The target was a DNA-binding transcriptional regulator of the GntR family from Anaerotignum, and the binder was a nanobody (VHH) of 122 residues.

Target sequence: MKVREKMKRETSREYALSVLKDNIINLDLKPGTLVSENTMALELGISRTPVREALSELANIGIVEVFPQRGSRISLIDYDMIDETYFMRNLLECGVVEEVCRVINEANIAELEENLRLQNQYCMNNNPEGLFEADNAFHKMLFQIAKKSKCYDVVRSFSIHFDRLRLLKVSASVGAKKIVEDHRAILEAIKEKDGEKAVTLMRQHLKQYEQERQELLNKFPEYFK

Starting nanobody: QVQLVESGGGLVQAGGSLRLSCAASGLTFSTYIMGWFRQAPGKEREFVAAIEPDGSTNYADSVKGRFTISRDNSKNTQYLQMNSLKPEDTAVYYCAALGTDDDDKDDGKLYWGQGTQVTVSS

The predicted pose of the binder on its target:
């Protein structure tokens, strides 16, 4: 587990939650790994209570399974949870990209173009963490342009299951080029102010995980339920 | 007052072994999580190993299979057996203890020893 230092204004609960989420998404805490409150508290250098509270919060969103008196297990990747996240993302992001077509300005386009340049660079240089972060930033900018930042926050609060899958696939070189190609196509439709085309391309882009499902299950059978 | 005193550090050739000890006083040893951290020059302190009151152990990936943590509650002492030592294991090794009291509201009730130097030469 990778452990950063606690920030001065961060509570011990916030610190534990942030470090755990990052390690779960990055697969440093692999699906199926058993963790203990006591050892986790020692590693983080904080008391047990904030660790227990962070694990309880992760259990409430289904990313951790708590076993009384035995510890907690990092959940396996569950496509039912991913399908539900896709349902929410599809409805919100299609609406967002349609609004972006109506309101986007030249400064917004320049920022999205620079983001796509970085995505392409990370893809060509086989940098999956860079591509993952640039992909996140691309979608975040679309929500910001549409003035729907609160909706983005809600999407992110349920995205940990999908984020594990997203980082796993790009790290395994599954569909990384397609991600960048899809974002390029979406931006071109936005530049044409073609809301109907942009929505169709966004829906297809978000649904791509279904086409990759069997390949990932074959490559990492131990990670999935 | 809690005191943790490390011993057993020193100079050893690569491939060799050392056994670190940490004697604890001023705490109810049998209820504490015990552990080891290390800090190499110019690097941050990093986790090495932990042992819970029930004997459950956990190790950093860099030391798995080479290091073994153990405890002797009758002597209020924990041990780190370090085998197949490498030059990159060179660091100051710190004993650590964390209380398991659920009523504890105090962040950072993590106690530290003074450290013992381990140097692995090639």
């Amino acid at each position: 587990m990778k452990v950063r230092e606690k920030m001065k204004r961060e509570t011990s609960r916030e610190y534990a939650l942030s470090v755990l989420k990052d390690n779960i998404i990055n697969l440093d805490l692999k699906p199926g790994t058993l963790v203990s409150e006591n050892t986790m508290a020692l590693e983080l250098g904080i008391s047990r209570t904030p660790v227990r509270e962070a694990l309880s919060e992760l259990a409430n969103i289904g990313i951790v399974e708590v076993f009384p008196q035995r510890g907690s297990r990092i959940s396996l990747i569950d496509y039912d949870m991913i399908d539900e996240t896709y349902f929410m993302r599809n409805l919100l992001e299609c609406g967002v990209v349609e609004e972006v077509c109506r309101v986007i300005n030249e400064a917004n386009i320049a920022e999205l173009e620079e983001n796509l340049r970085l995505q392409n660079q990370y893809c060509m240089n086989n940098n999956p963490e860079g591509l993952f972060e640039a992909d996140n930033a691309f979608h975040k900018m679309l929500f910001q342009i549409a003035k729907k930042s609160k909706c983005y926050d809600v999407v992110r609060s349920f995205s940990i299951h999908f984020d594990r899958l997203r980082l796993l696939k790009v790290s395994a070189s599954v569909g990384a080029k397609k991600i960048v190609e899809d974002h390029r196509a979406i931006l071109e439709a936005i530049k044409e102010k073609d809301g109907e085309k942009a929505v169709t391309l966004m829906r297809q882009h978000l649904k791509q995980y279904e086409q990759e499902r069997q390949e990932l299950l074959n490559k990492f059978p131990e990670y999935f339920k | 007052q809690v005191q943790l005193v490390e011993s057993g550090g020193g100079l050893v050739q690569a491939g060799g072994s050392l056994r670190l000890s940490c004697a604890a006083s001023g705490l109810t040893f049998s209820t504490y999580i015990m552990g080891w951290f290390r800090q190499a020059p110019g690097k941050e302190r990093e986790f090495v190993a932990a042992i819970e009151p029930d004997g459950s152990t956990n190790y950093a990936d860099s030391v798995k299979g080479r290091f073994t943590i153990s405890r002797d509650n009758s002597k209020n002492t924990q041990y780190l057996q370090m085998n197949s030592l490498k030059p990159e294991d060179t660091a100051v090794y710190y004993c650590a203890a964390l209380g398991t009291d659920d009523d504890d509201k105090d962040d950072g009730k993590l106690y530290w020893g003074q450290g013992t130097q381990v140097t692995v030469s090639s």

The site comprised the target's helical residues Ser12, Asn38, Thr39, Ala41, Leu42, Glu43, Arg48, Pro50 and Glu53, together with Val3, Lys30, Ser36, Gly45, Ile46 and Ser47 in loops. Residues are numbered sequentially along each chain, not by an antibody scheme. Each trial altered the parent sequence, meaning the best design up to that point. All structures and binding effects described here were computed, and would need testing at the bench.

The first trial made two swaps in the nanobody's CDR3, Asp104 to Gln and Leu110 to Phe. The aspartate had grazed target Ser47, and the leucine had rested against target Gly45. Predicted affinity was essentially unchanged, and the parent sequence stayed. Gln104 found no stable partner, while Phe110 reached target Leu42 as well as Gly45, extra packing that brought the pair no evident advantage.

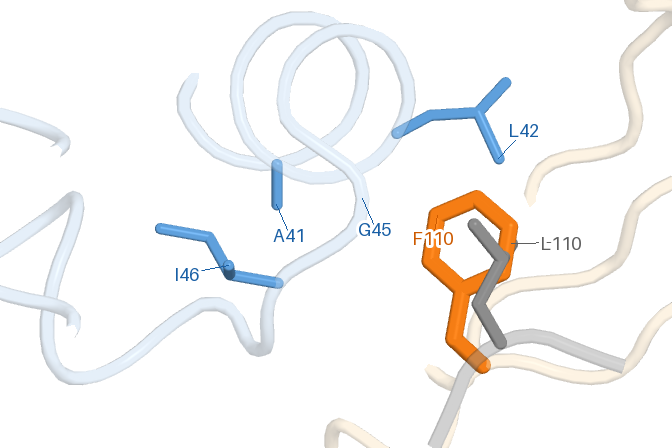
Leu110 to Phe beside target Leu42 and Gly45, with the old side chain gray, the new one orange and target residues blue. In every panel, a dashed line is a polar contact in that particular model; some don't hold up in repeat predictions, and the text doesn't count them.

The second trial combined Leu98 to Thr with Asp102 to Thr. Leu98 had packed against target Ala41 and Leu42, while Asp102 had formed salt bridges with target Arg48 and Arg52 and a backbone hydrogen bond to Thr49. The variant underperformed in silico. It could not be placed reliably on the target, so lost hydrophobic packing and lost charge pairing both remained possible causes.

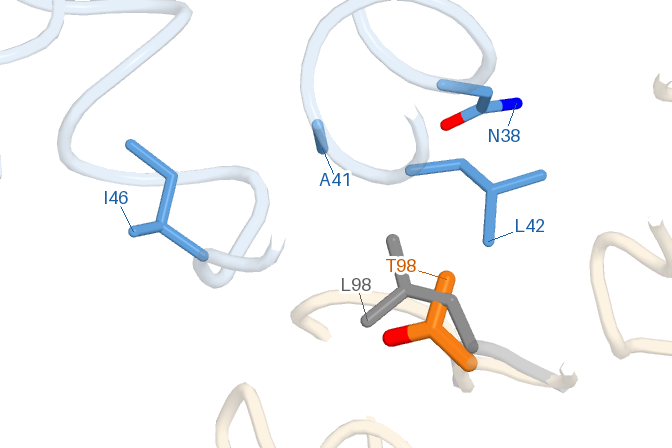
Leu98 to Thr, overlaid on the parent's pose, near target Ala41 and Leu42.

In the third trial, Ala50 to Asp in CDR2 accompanied Gly108 to Asp in CDR3. The alanine had lightly touched target Thr39 and Leu42, and the glycine had skirted target Gly45, Ile46 and Ser47. Predicted affinity decreased, and no dependable binding geometry emerged. Either carboxylate may have been costly to shield from water without a positive partner.

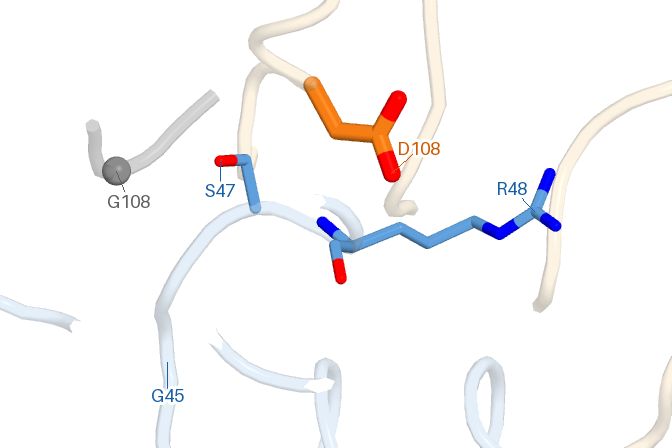
Gly108 to Asp, overlaid on the parent's pose, near target Gly45, Ser47 and Arg48.

The fourth trial paired Gly35 to Glu in CDR1 with Leu98 to Pro. Both original residues had faced target Leu42, the glycine marginally and the leucine closely. These swaps were predicted to diminish binding severely, and the complex could not be modelled with confidence. A charge beside a hydrophobic side chain is often unfavorable, and proline can distort a backbone, but their effects were not separated.

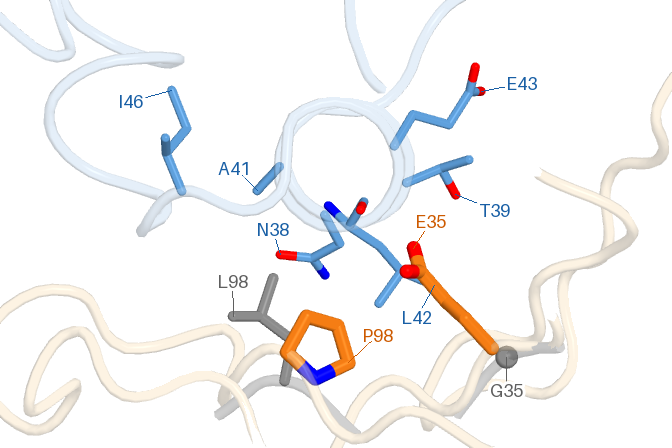
Leu98 to Pro and Gly35 to Glu, overlaid on the parent's pose, facing target Asn38, Ala41 and Leu42.

The fifth trial changed only Thr100 to Val, at a CDR3 position whose backbone had hydrogen-bonded to target Arg48. The variant performed about as well as the parent sequence in silico and was not kept. Valine merely brushed Arg48, which suggested that neither the bond nor the threonine hydroxyl contributed much.

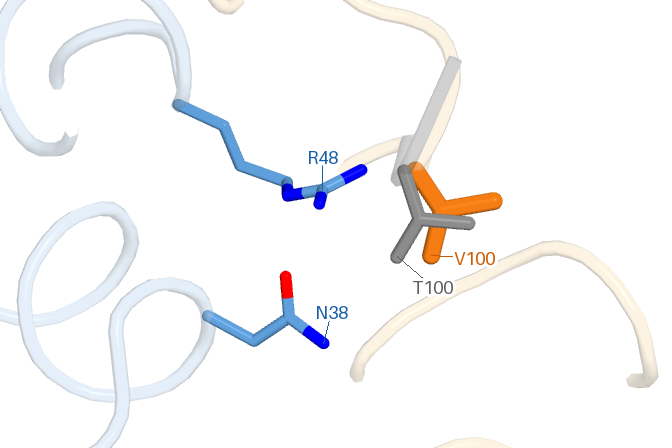
Thr100 to Val with target Asn38 and Arg48.

Asp102 to Arg and Asp104 to Gly made up the sixth trial. Asp102 had paired with target Arg48 and Arg52, whereas Asp104 had only just reached target Ser47. Predicted affinity held steady, leaving the parent sequence in place. Gly104 had no lasting contact, and Arg102 sat near the like charge of target Arg52. Tolerance of this reversal implied that the salt bridges were dispensable, perhaps because water screened them. It also made the swap at Leu98 the likelier cause of the second trial's loss.

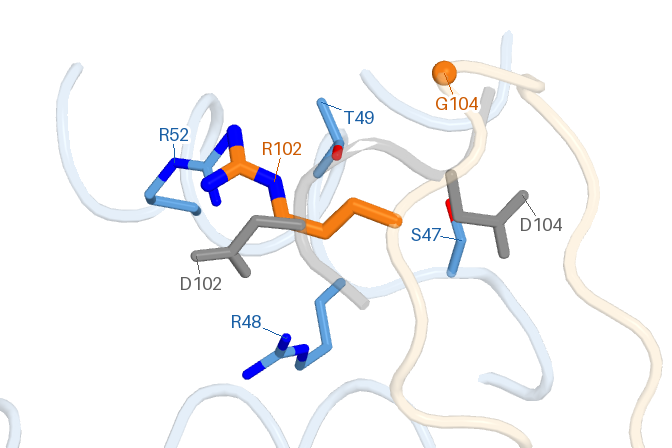
Asp102 to Arg and Asp104 to Gly with target Ser47, Arg48, Thr49 and Arg52.

The seventh trial introduced Ile33 to Val in CDR1 and Lys109 to Asp in CDR3. The isoleucine had leaned on target Asn38, and the lysine had made no consistent contact. This variant outperformed the parent sequence in silico, and both swaps were carried forward. Val33 met target Leu42 as well as Asn38, and binder Asp106 gained packing against target Ser12, although Asp109 itself stayed unengaged. The smaller side chain may have let the helix settle closer, or the charge reversal may have shifted CDR3.

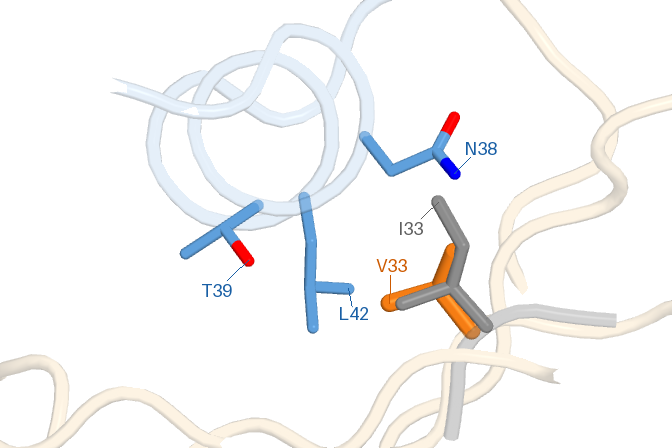
Ile33 to Val with target Asn38, Thr39 and Leu42.

The eighth trial tested Asp106 to Leu. The aspartate had lain against target Ser12 and used its backbone to hydrogen-bond with that serine and with the backbone of target Ser47. The swap was predicted to diminish binding. Leucine held no steady contact, and binder Asp103 lost its backbone bond to target Thr49, suggesting that the loop had rearranged. Binder Asp102 regained salt bridges to target Arg48 and Arg52, but these did not make up the difference.

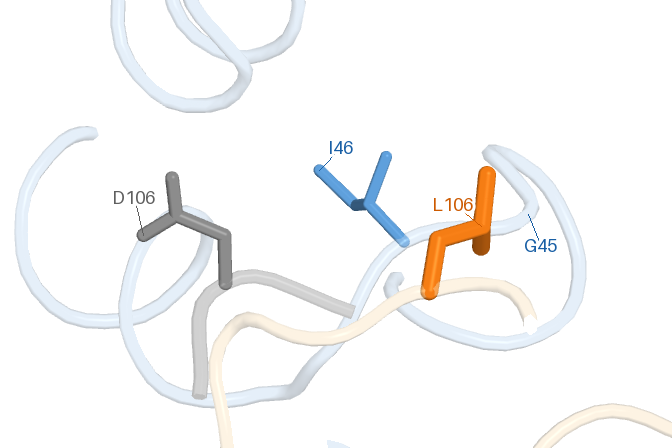
Asp106 to Leu near target Gly45 and Ile46, with the parent overlaid on the variant's pose.

The ninth trial joined Asp103 to Tyr with Leu110 to His. The backbone of Asp103 had bonded to target Thr49, and Leu110 had covered target Gly45. Predicted affinity decreased. Yet Tyr103 kept that bond and added packing and hydrogen bonding with target Arg48, while His110 bonded to the backbone of target Ala41 and lay against Leu42, Gly45 and Ile46. The contacts did not explain the loss, though burying a polar imidazole may have carried a cost.

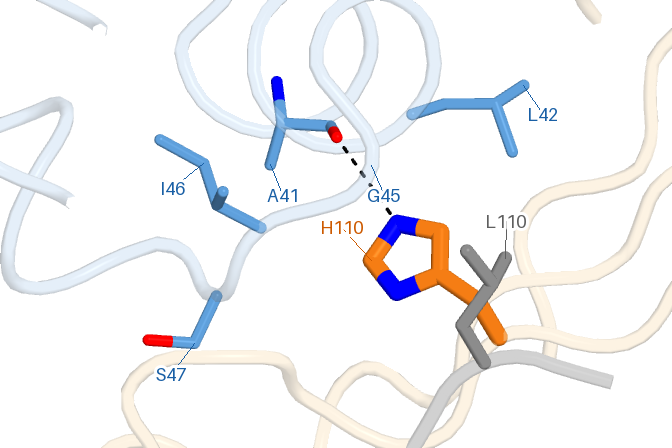
Leu110 to His with target Ala41, Leu42, Gly45 and Ile46.

In the tenth trial, the swaps were Val33 to Pro and Gly108 to Leu. The valine had sat against target Asn38 and Leu42, and the glycine had grazed target Ile46 and Ser47. The variant underperformed by a wide margin in silico, with no trustworthy placement on the target. Proline may have disturbed CDR1, or leucine may have been too bulky for its space.

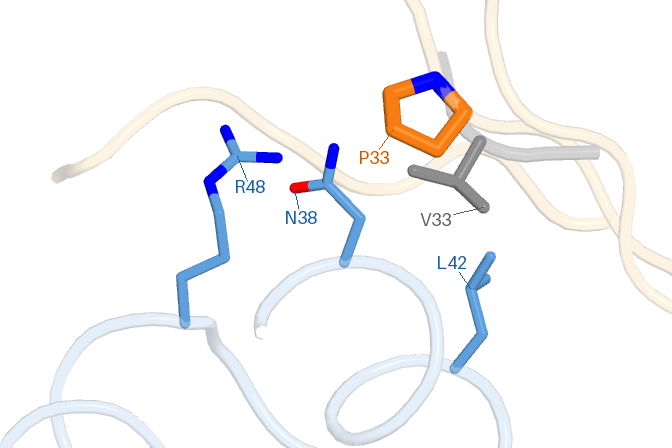
Val33 to Pro with target Asn38, Leu42 and Arg48.

The eleventh trial brought together Gly35 to Tyr and Asp103 to Pro. Gly35 had been just within reach of target Leu42, and Asp103 had bonded through its backbone to target Thr49. Predicted affinity decreased sharply, and the binding geometry became uncertain. Both large replacements for Gly35 had now appeared in heavily penalized variants, consistent with a shortage of room there, although each came with a proline that could have been responsible.

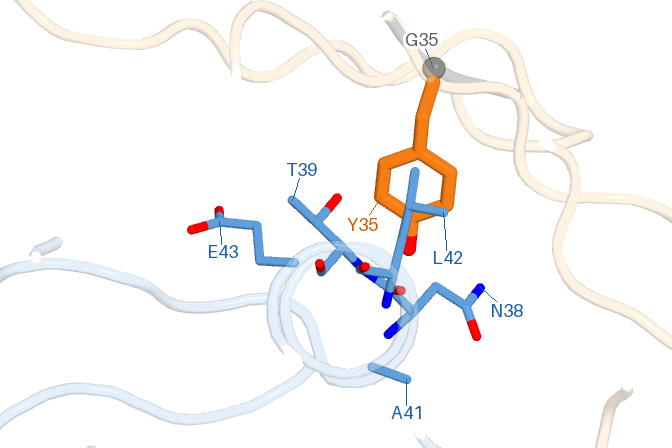
Gly35 to Tyr, overlaid on the parent's pose, facing target Thr39, Leu42 and Glu43.

The twelfth trial lengthened Asp106 to Glu, at the position that had engaged target Ser12 and Ser47. Binding was predicted to stay much the same, and the swap was not adopted. Glutamate preserved those contacts, bonded to the backbone of target Ser12 and reached Thr11, while binder Thr100 gained packing on target Arg48. Set beside the leucine result, this suggested that an acidic, or at least polar, side chain suited the position and that its length mattered little.

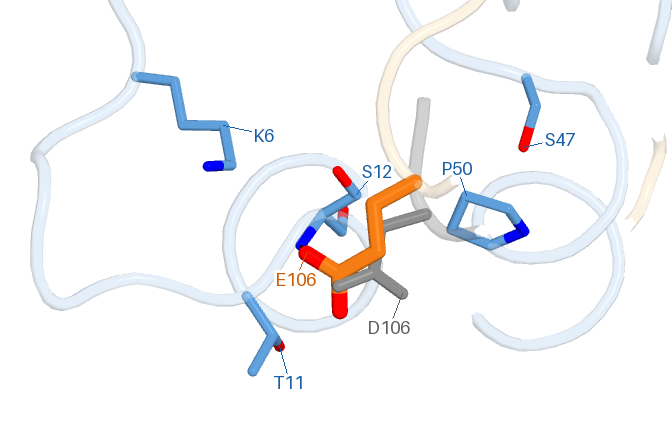
Asp106 to Glu with target Thr11, Ser12 and Ser47.

The thirteenth trial changed Gly108 to Pro, where the glycine had made only glancing contact with target Ile46 and Ser47. Predicted affinity increased, and the variant became the parent sequence. Proline packed against both residues, although binder Asp106 lost its hold on target Ser12. The compact ring probably filled a small gap while restricting the loop's motion. Aspartate and leucine, tried here earlier alongside other swaps, would have added charge or bulk with much less restraint.

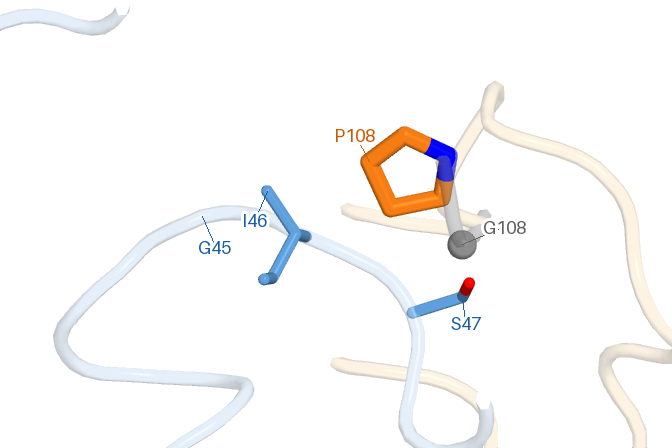
Gly108 to Pro with target Gly45, Ile46 and Ser47.

Leu98 to Ile and Lys105 to Glu came together in the fourteenth trial. The leucine had contacted target Ala41 and Leu42, and the lysine's backbone had bonded to target Ser47. The pair was predicted to boost binding and was carried forward. Ile98 kept the same hydrophobic partners, while Glu105 bonded through its backbone to target Ser12 and rested on Pro50, despite the nearby negative charge of target Glu53. Elsewhere, binder Val33 renewed its contact with target Leu42, and binder Glu52 gained a bond to the backbone of target Thr39. The interface seemed better seated, but neither swap could be credited alone.

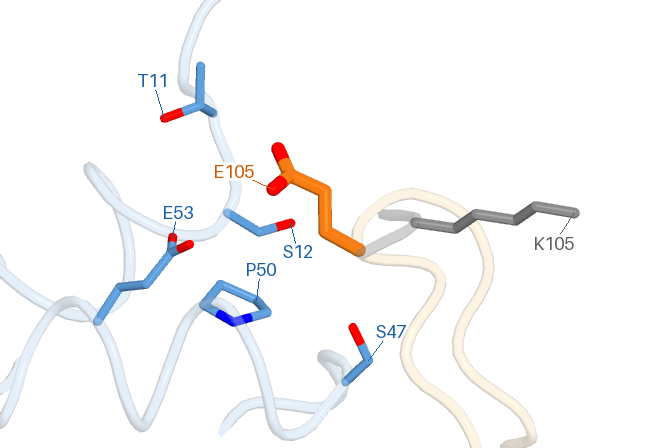
Lys105 to Glu with target Ser12, Ser47, Pro50 and Glu53.

The fifteenth trial shortened Glu105 to Asp. The glutamate had touched target Ser12 and Pro50 and lain close to Glu53. No appreciable change in affinity was predicted, so the parent sequence stood. Aspartate kept the contacts and avoided the close approach of like charges, which suggested that the repulsion had been minor.

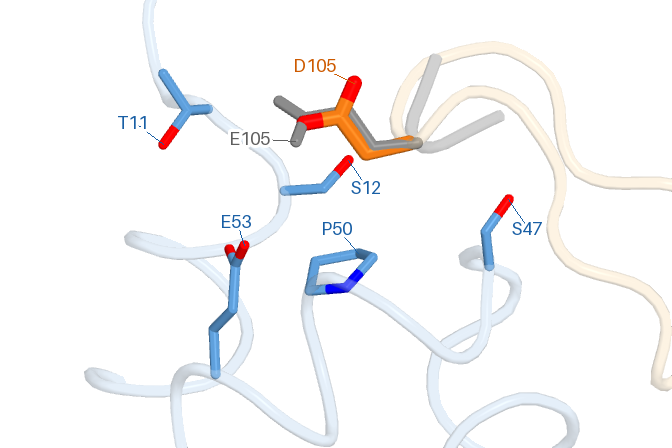
Glu105 to Asp with target Ser12, Pro50 and Glu53.

The sixteenth trial combined Asn58 to Thr in CDR2 with Asp103 to Thr. Asn58 had packed against target Thr39 and hydrogen-bonded to it, whereas Asp103 no longer had a regular partner. The variant roughly matched the parent sequence in silico and was set aside. Thr58 retained the packing without the bond, and Thr103 brushed target Thr49. Target Thr39 also lost contact with binder Phe47 and its backbone bond with binder Glu52, so some interactions around this threonine appeared expendable.

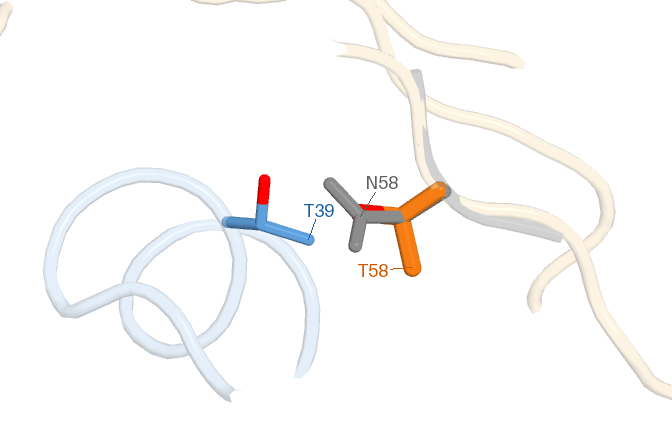
Asn58 to Thr with target Thr39.

The seventeenth trial made two CDR2 swaps, Ala50 to Asp and Glu52 to Asp. The alanine had rested on target Thr39, and the glutamate had hydrogen-bonded to target Ser36, Asn38 and Thr39. Predicted affinity decreased greatly. Asp50 bonded to target Thr39 and touched Leu42, but Asp52 scarcely reached Asn38, and binder Val33 and Asn58 lost packing on target Leu42 and Thr39, respectively. Losing a methylene probably withdrew the carboxylate at position 52 from its network. Asp50 may have shared the blame, having also appeared in the third trial's weaker-ranked variant.

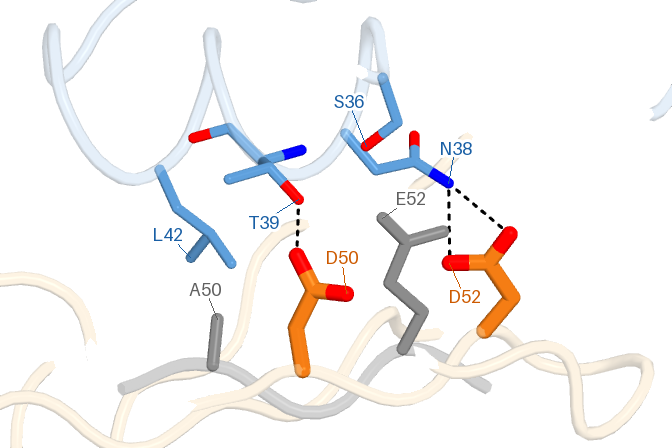
Glu52 to Asp and Ala50 to Asp with target Ser36, Asn38, Thr39 and Leu42.

The best design overall came from the fourteenth trial and carried Ile33 to Val, Leu98 to Ile, Lys105 to Glu, Gly108 to Pro and Lys109 to Asp. It far outperformed the starting nanobody in silico, and its interface was modelled with moderate confidence.

Final nanobody: QVQLVESGGGLVQAGGSLRLSCAASGLTFSTYVMGWFRQAPGKEREFVAAIEPDGSTNYADSVKGRFTISRDNSKNTQYLQMNSLKPEDTAVYYCAAIGTDDDDEDDPDLYWGQGTQVTVSS

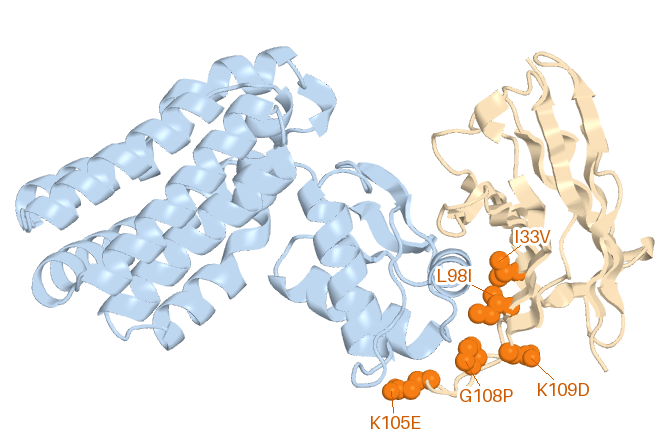
The whole final complex, with the target pale blue, the binder pale orange and side chains that differ from the start shown as orange spheres.

The predictions favored a binder that surrounded target Leu42 with nonpolar side chains: valine at position 33, isoleucine or leucine at 98, and framework Phe37. Beside this patch, they favored a glutamate at binder position 52, long enough to reach target Ser36, Asn38 and Thr39. Against the target loop at Gly45 and Ile46, they favored proline at 108, the only gain traced to a single swap, with leucine sufficient at 110. In the framework, Phe47 lay against target Thr39 and Glu43, and Asp61 paired with target Lys30, though no framework position was varied.

Acidic side chains suited binder positions 105, 106 and 109, whereas salt bridges to the target's arginines appeared optional. The changes to avoid were leucine at 106 and, on the less certain evidence of paired swaps, large residues at 35, aspartate at 50 or 52, proline at 33, 98 or 103, threonine at 98, aspartate or leucine at 108, and tyrosine at 103 together with histidine at 110. A close fit around the target's helix and adjoining loop seemed to matter more to predicted affinity than simply adding contacts.